# Fitting a helical minibinder to a winged helix DNA-binding protein

The site on this winged helix DNA-binding protein from Bacillota poses a mixed chemical problem. Its helices present aromatic and aliphatic side chains alongside arginines, lysines and small polar groups, so a binder must cover oily surface without stranding charges away from water. The starting design is a 65-residue minibinder with two helices joined by an aspartate-rich loop.

Target sequence: MKQMEDDVSRLIQNFSRFSHFIKRRSRNADLRTGEIAILRCIMHHTDGPDGEIKPSQISALMGLQQPSITPSLRSLEERGYVRRRNSDQDRREVYFSVTEKTREMAAEERRRTAQMFAGLAEYLGEEDTRKLMEIMERVSGYLDQQIESSPKNNCSGRGRRSQQAESREE

Starting binder sequence: PNKFTIRFAKKFFRFLSAFAAFFLNNDGGFDDFDDDDDDDDDAKVLRGFLQFIKDDLEELEKELQ

In silico complex, binder last:
Amino acid sequence: MKQMEDDVSRLIQNFSRFSHFIKRRSRNADLRTGEIAILRCIMHHTDGPDGEIKPSQISALMGLQQPSITPSLRSLEERGYVRRRNSDQDRREVYFSVTEKTREMAAEERRRTAQMFAGLAEYLGEEDTRKLMEIMERVSGYLDQQIESSPKNNCSGRGRRSQQAESREE
Amino acid sequence: PNKFTIRFAKKFFRFLSAFAAFFLNNDGGFDDFDDDDDDDDDAKVLRGFLQFIKDDLEELEKELQ
Repeated sequence: MKQMEDDVSRLIQNFSRFSHFIKRRSRNADLRTGEIAILRCIMHHTDGPDGEIKPSQISALMGLQQPSITPSLRSLEERGYVRRRNSDQDRREVYFSVTEKTREMAAEERRRTAQMFAGLAEYLGEEDTRKLMEIMERVSGYLDQQIESSPKNNCSGRGRRSQQAESREE
Repeated sequence: PNKFTIRFAKKFFRFLSAFAAFFLNNDGGFDDFDDDDDDDDDAKVLRGFLQFIKDDLEELEKELQ
């Protein structure tokens, strides 16, 4: 029993350290991890060159507070990663889209990620890589189920606040 | 890009995202701090980053079919 608990604690610590390593690897001189996450959110939710998204949508999709988003969007605009468009009639409505610079950067990052995992698969060998993939998928499924059943995440998508929020704001 | 490698990467980032959602978001235990980013919630930023990478790789896998 103590041996199992020590092994589980060690596993959690190693995964946390690995998550930190991935975060550090994503850091570059031009973009912080949070800025990269914003760009990926925009790209994922805007299809094609005409796709646009509001800051409030980005904040909601990422689970971040809007004050964290606004400075980042301004900085990204100044550095040519996003483009702002104001509504002609309502200047309080602003929309963002990614630029070609961002799309090219993302394509290169995707290629680099694939190369990194190709190298890791080569190091582990095909058999061990397949076993790892299977174990990770099983663990992911278990963790997803625990999150859905967790008392802390009692929001199972029922939307209790949204049902009453509109009648409340008077 | 090799289809097997993309699938490997996809499962890996899905795993990290689930891990971050379950273990790190709950207590934030091993993040020593952002080095220079006190404004961002590191756990939420990391989870979002991993989730969007996973989704991007899933779309790429579909394009290779």

All structures and outcomes described here are predictions from models, and none has been checked by experiment. Each mutant is built on the running best and compared with it. Residues belong to the binder unless they are introduced as the target's.

## The second helix and the target's nonpolar patches

The first mutant introduces G48F and L50F in the second helix, where neither original residue has a steady target contact. Computed binding goes up, and both replacements are carried forward. In a shifted pose, F48 rests against target L61 and M62, F50 meets target S19 and I22, and L46 reaches target K23. The rings probably bury surface that the smaller residues leave open.

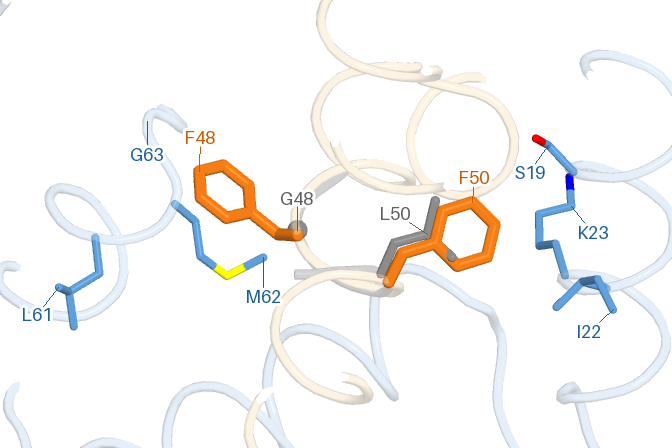
G48F and L50F are shown with old side chains in gray, new ones in orange, and target residues, including S19, I22, L61 and M62, in blue. Here and below, any dashes link polar atoms that lie close in one sampled model; some don't hold up in repeat predictions, and the text doesn't count them.

The next mutant combines F8L, F33D and L57F. F8 lies among target F117, L120, A121, T129, L132, M133 and M136, loop residue F33 has no steady partner, and L57 grazes target R110. Predicted binding is essentially unchanged, so the running best stays. L8 keeps only target F117, T129 and M133, while F57 covers target R110, T113 and A114. A gain on one helix may offset a loss on the other.

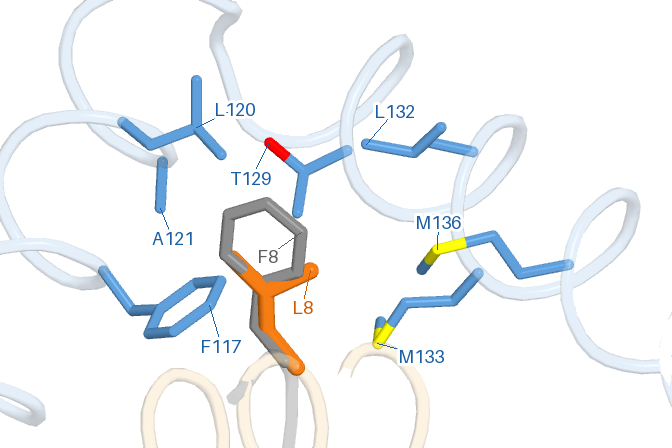
F8L is shown among target F117, L120, T129, M133 and M136.

## The hydrophobic face of the first helix

R7M, A9M and F12R alter residues that touch, respectively, target M133, target F117, and the cluster of target F18, F117 and M136. The calculation strongly disfavors this mutant and cannot place it reliably. A charge driven into the nonpolar cluster by R12 is a plausible cause, although its effect is not isolated.

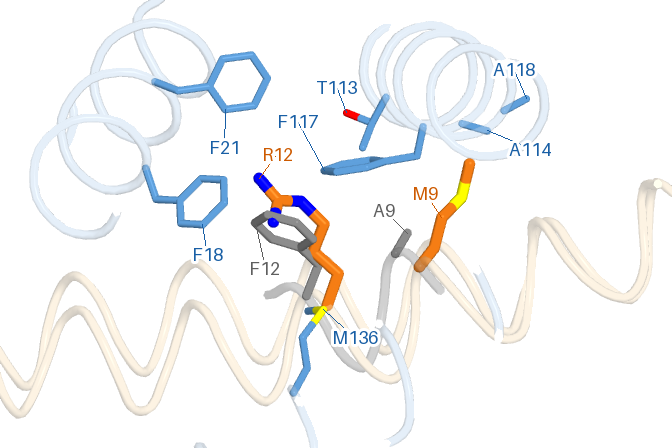
F12R and A9M are shown near target F18, F21, F117 and M136.

In R7A, F19W and F23M, the outgoing R7 touches target M133, F19 touches target I12, F15 and S16, and F23 touches target I12 and L143. Computed binding stays about level, and the replacements are not kept. W19 contacts target I12, F15 and L143, whereas A7 only brushes its partner and M23 has none. The larger ring may compensate for the lost packing.

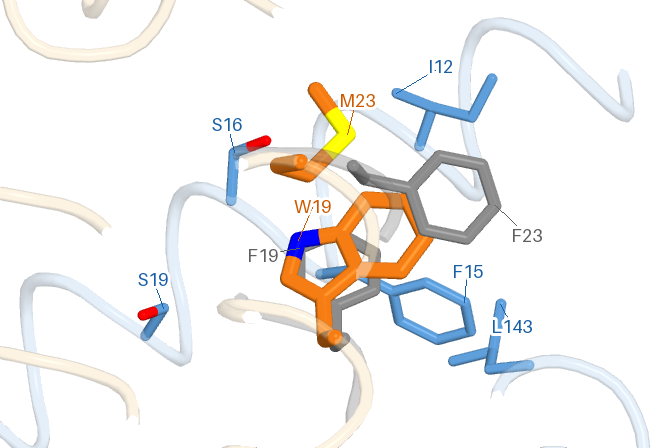
F19W and F23M are shown beside target I12, F15 and L143.

## Polar and aromatic contacts along both helices

F50A removes the ring lying against target S19 and I22, and D55N neutralizes an aspartate hydrogen-bonded to target H44. The mutant is predicted to bind more weakly. A50 makes no steady contact, N55 touches target H44 without the hydrogen bond, and L46 leaves target K23. Lost burial and the lost polar interaction could both contribute.

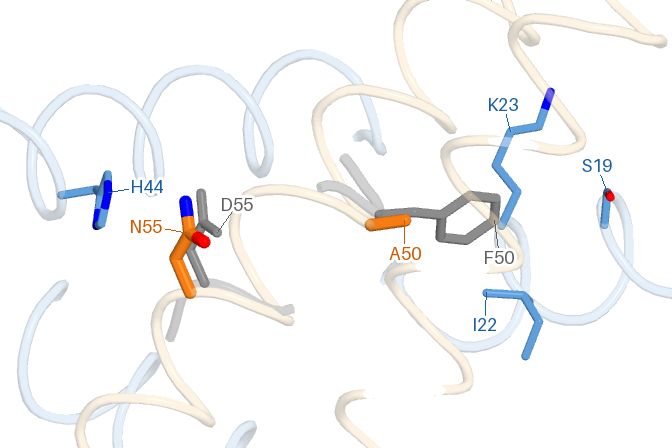
D55N and F50A are shown with target S19, I22, K23 and H44.

Three phenylalanines change in F13Q, F15Y and F49Y. Beforehand, F13 touches target I22, T113 and F117; binder F15 touches target F15, M136 and V139, with a backbone hydrogen bond to target S140; and F49 touches target S26, T33 and I36. This mutant outperforms in silico and becomes the running best. The pose shifts: Q13 disengages, Y15 stays on target M136 and V139, and Y49 contacts target K23 and S26 while hydrogen-bonding to target T33. Tyrosine plausibly suits the partly polar surroundings of position 49, but the credit cannot be assigned to one replacement.

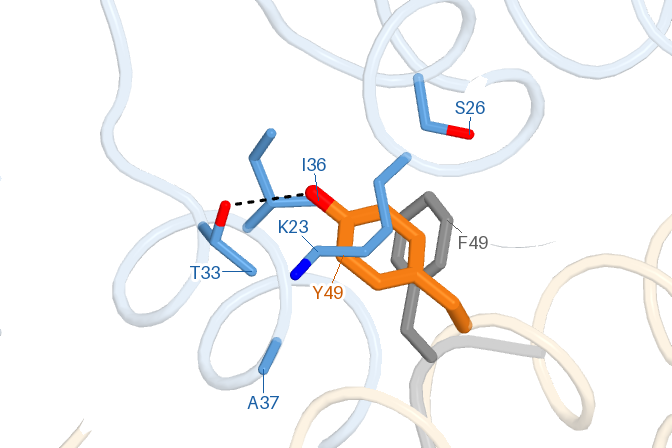
F49Y is shown among target K23, S26, T33 and I36.

A21G, F22Y, D55P and D56V come next. A21 grazes target I147, F22 lies on target L143 and I147, and D55 hydrogen-bonds to target H44. D56 forms a salt bridge with target R40 and a hydrogen bond with target T113. Predicted binding is sharply reduced, and no dependable pose emerges. Proline probably disrupts the second helix, while valine cannot pair with the arginine.

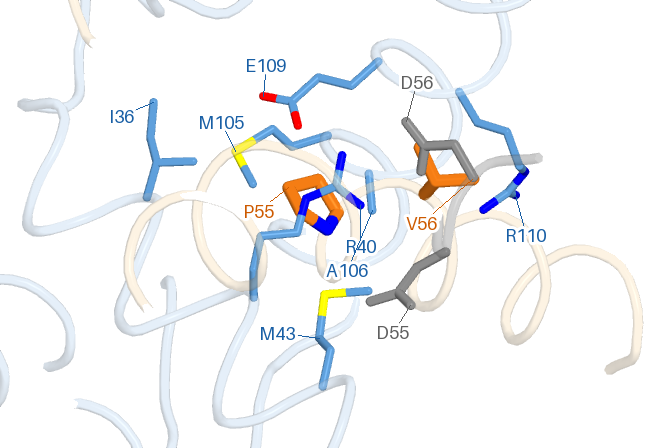
D56V and D55P are laid onto the earlier design's pose near target R40, E109 and R110.

Another mutant carries F4V, D41N, F52R and E63K. F4 contacts target E126, T129, R130 and M133, D41 has no steady partner, F52 contacts target I36, A37 and R40, and E63 pairs with target R110. Computed binding goes down steeply, leaving the pose uncertain. New positive charges near the target's arginines may be repelled, and valine offers less surface than F4.

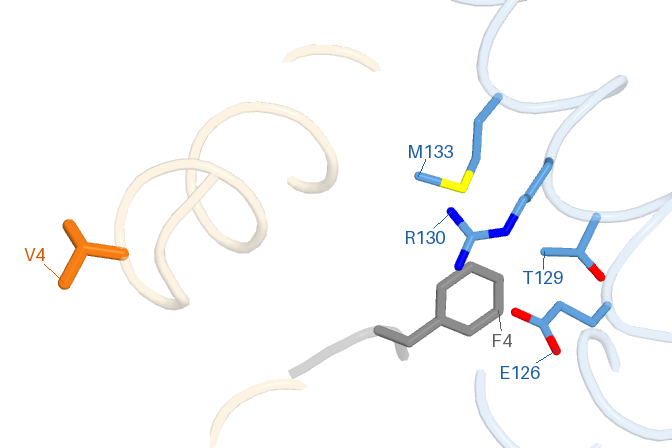
F4V is laid onto the earlier design's pose beside target E126, T129, R130 and M133.

## The pocket between target F117 and M133

F4Y and F8W enlarge the rings in and beside this pocket. They come with F30M, at a loop contact with target F15 and S16, and Q51G, at a position without a steady partner. The mutant underperforms in silico. The binder shifts, and although W8 retains most pocket contacts, Y4 and M30 only skim the target. The bulkier rings may fit less well, and glycine may loosen the second helix.

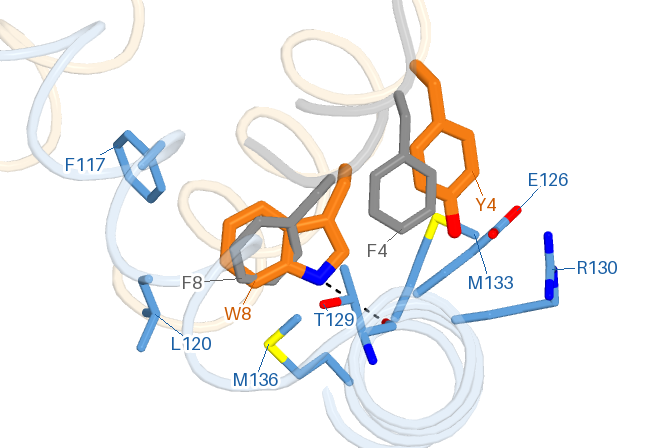
F8W and F4Y are shown with target F117, E126, T129 and M133.

F8L returns to the pocket together with F52D and L60E, where F52 lies against target I36, A37 and R40, and L60 against target R110 and A114. This combination is heavily disfavored by the calculation. No reliable pose is available, but F8L appeared earlier in a neutral mutant, so suspicion falls on the carboxylates. Even near arginines, these positions may need nonpolar bulk.

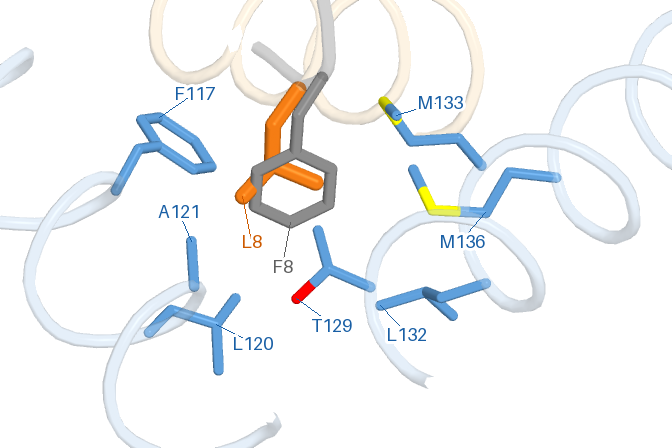
F8L is shown with target F117, A121, L132 and M133.

F8N, Y15F, A20M and F48L change the pocket residue, the tyrosine on target M136 and V139, an alanine grazing target F15, and the ring on target A37 and M62. Predicted binding is reduced. In the shifted pose, N8 keeps only target M133, neighboring F4 loses much of its packing, and L48 moves to target T33 and A37. Contacts at positions 15 and 20 are unchanged. A small polar residue in the oily pocket is a likely contributor.

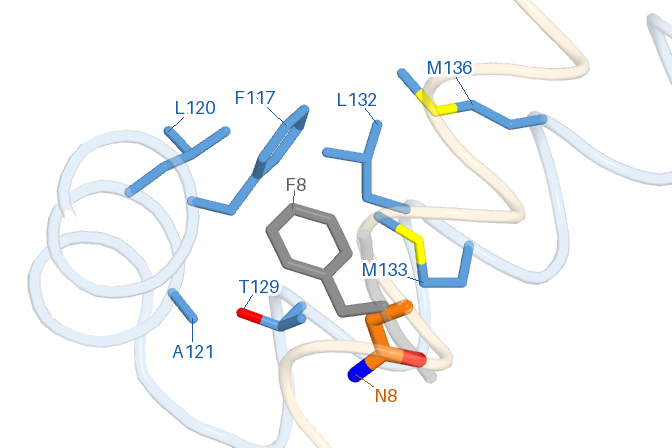
F8N is shown among target F117, L120, M133 and M136.

## The central helix contacts and the connecting loop

D34E and D37V alter loop residues without steady contacts. In the same mutant, F52Y changes the ring on target I36, A37 and R40, and I53V shortens a residue touching target I22 and F117. The mutant is predicted to bind more tightly, and all four replacements are carried forward. Y52 lies along target R40, C41 and H44, and V53 meets target I22 and R25. F12, Y15 and L16 gain contacts with target F21, F18 and S19, respectively, although Y49 loses its hydrogen bond to target T33. Better seating of both helices may explain the gain.

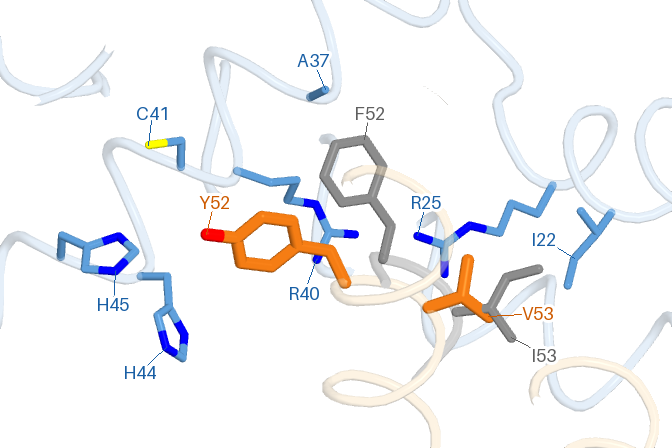
F52Y and I53V are shown with target I22, R25, R40, C41 and H44.

Y15Q, A21V, D38Y and Y52D follow. Y15 touches target F18, M136 and V139, and Y52 touches target R40, C41 and H44, while A21 and D38 brush target I147 and R32, respectively. Computed binding falls far below that of the running best, with no trustworthy pose. Exchanging an interface ring on each helix for a smaller polar group probably removes too much packing.

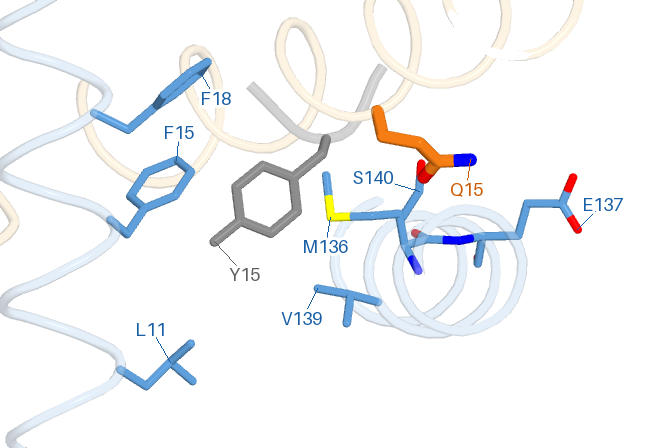
Y15Q is shown near target F18, M136, V139 and S140.

Y15L revisits the tyrosine on target F18, M136 and V139, paired with V45Q at a contact with target T33. Predicted binding is greatly reduced. L15 keeps target M136 and V139 and the backbone hydrogen bond to target S140, but loses target F18. F12 and L16 also shed contacts, and Q45 only grazes target T33. The ring at position 15 may help seat its neighbors, though V45Q could share responsibility.

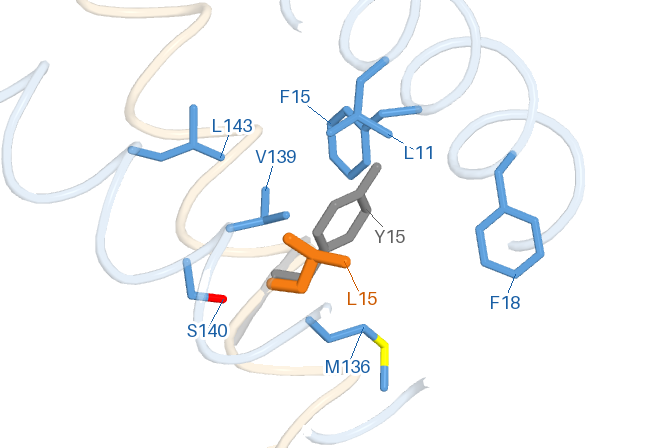
Y15L is shown among target F15, F18, M136 and V139.

The next replacements are F4H, L16G, A18E and Y49L. F4 contacts target E126, T129 and M133; L16 contacts target F15, F18, S19 and I22; and A18 faces target S140 and L143. Y49 touches target K23, T33 and I36 and hydrogen-bonds to target R25. The mutant underperforms by a wide margin in silico, and its placement is unresolved. Plausible causes include a cavity at 16, a crowded charge at 18 and the missing hydroxyl at 49.

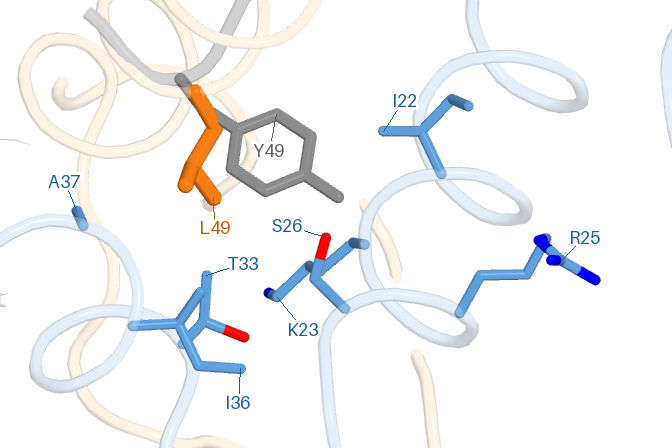
Y49L is shown with target K23, R25, T33 and I36.

D31E, F33D and V45Q change a loop aspartate with no steady partner, a loop ring that now touches target I12, and the valine on target T33. Computed binding goes down. E31 and D33 make no steady contact, while Q45 keeps target T33 and hydrogen-bonds to target K23. As in the other V45Q mutant, positions 12, 15 and 16 lose contacts, which suggests that a new hydrogen bond does not repay poorer seating of the first helix.

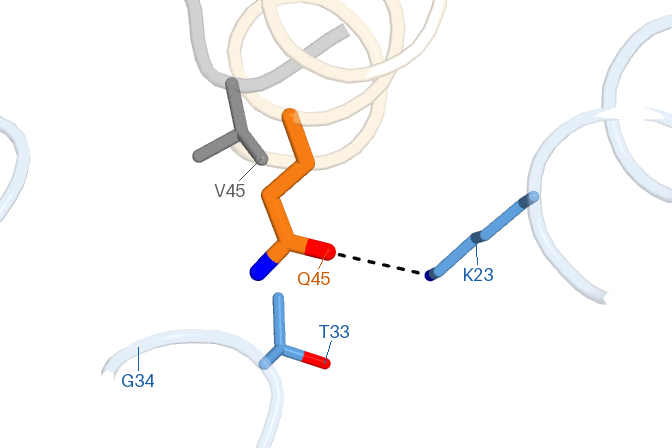
V45Q is shown beside target K23, T33 and G34.

F8L, F12A, F19I and D40E alter the pocket ring, the ring on target F18, F21, F117 and M136, the ring on target L11, F15, V139 and L143, and an aspartate hydrogen-bonded to the backbone of target T33 and G34. The mutant is predicted to bind much more weakly. L8, A12 and I19 each keep only some of their partners, and E40 disengages. The losses probably accumulate along the interface.

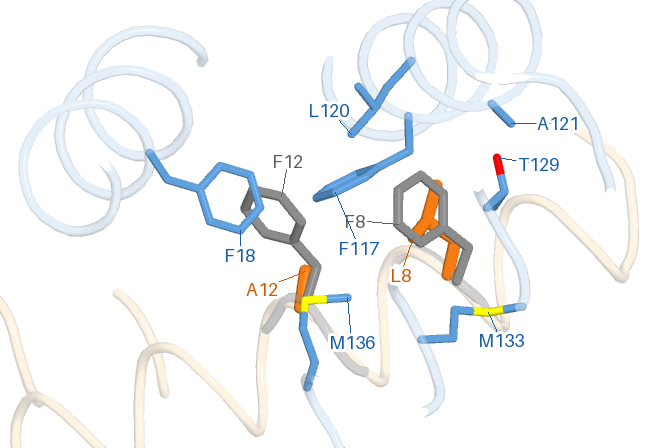
F8L and F12A are shown with target F18, F117, M133 and M136.

## The whole interface

The best design overall carries F13Q, F15Y, D34E, D37V, G48F, F49Y, L50F, F52Y and I53V. Its predicted binding is far better than that of the starting design, and its interface is modelled with confidence.

Final binder sequence: PNKFTIRFAKKFQRYLSAFAAFFLNNDGGFDDFEDDVDDDDDAKVLRFYFQYVKDDLEELEKELQ

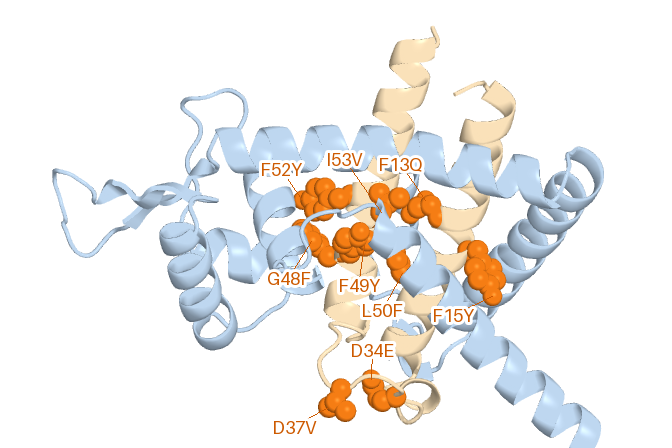
The final complex is shown with the target in pale blue, the binder in pale orange and side chains that differ from the start as orange spheres.

The predictions favor a continuous hydrophobic face on the first helix. F4 and F8 occupy the region around target T129 and M133, F12 and Y15 meet target F18 and M136, and L16, F19 and F22 extend the stripe, with a small alanine at 18. On the second helix, they favor phenylalanines at 48 and 50, against target M62 and I22, and tyrosines at 49 and 52, where the surface is more polar. Aliphatic residues fit at 45, 53 and 60, while acidic D56 and E63 complement target R25, R40 and R110.

Because the replacements come in groups, these preferences remain inferences. The calculation generally disfavors mutants that shrink several interface rings, put charged or small polar groups at 8, 12, 15 or 52, introduce glutamine at 45, remove the acids facing the target's arginines, or place proline or glycine within a helix.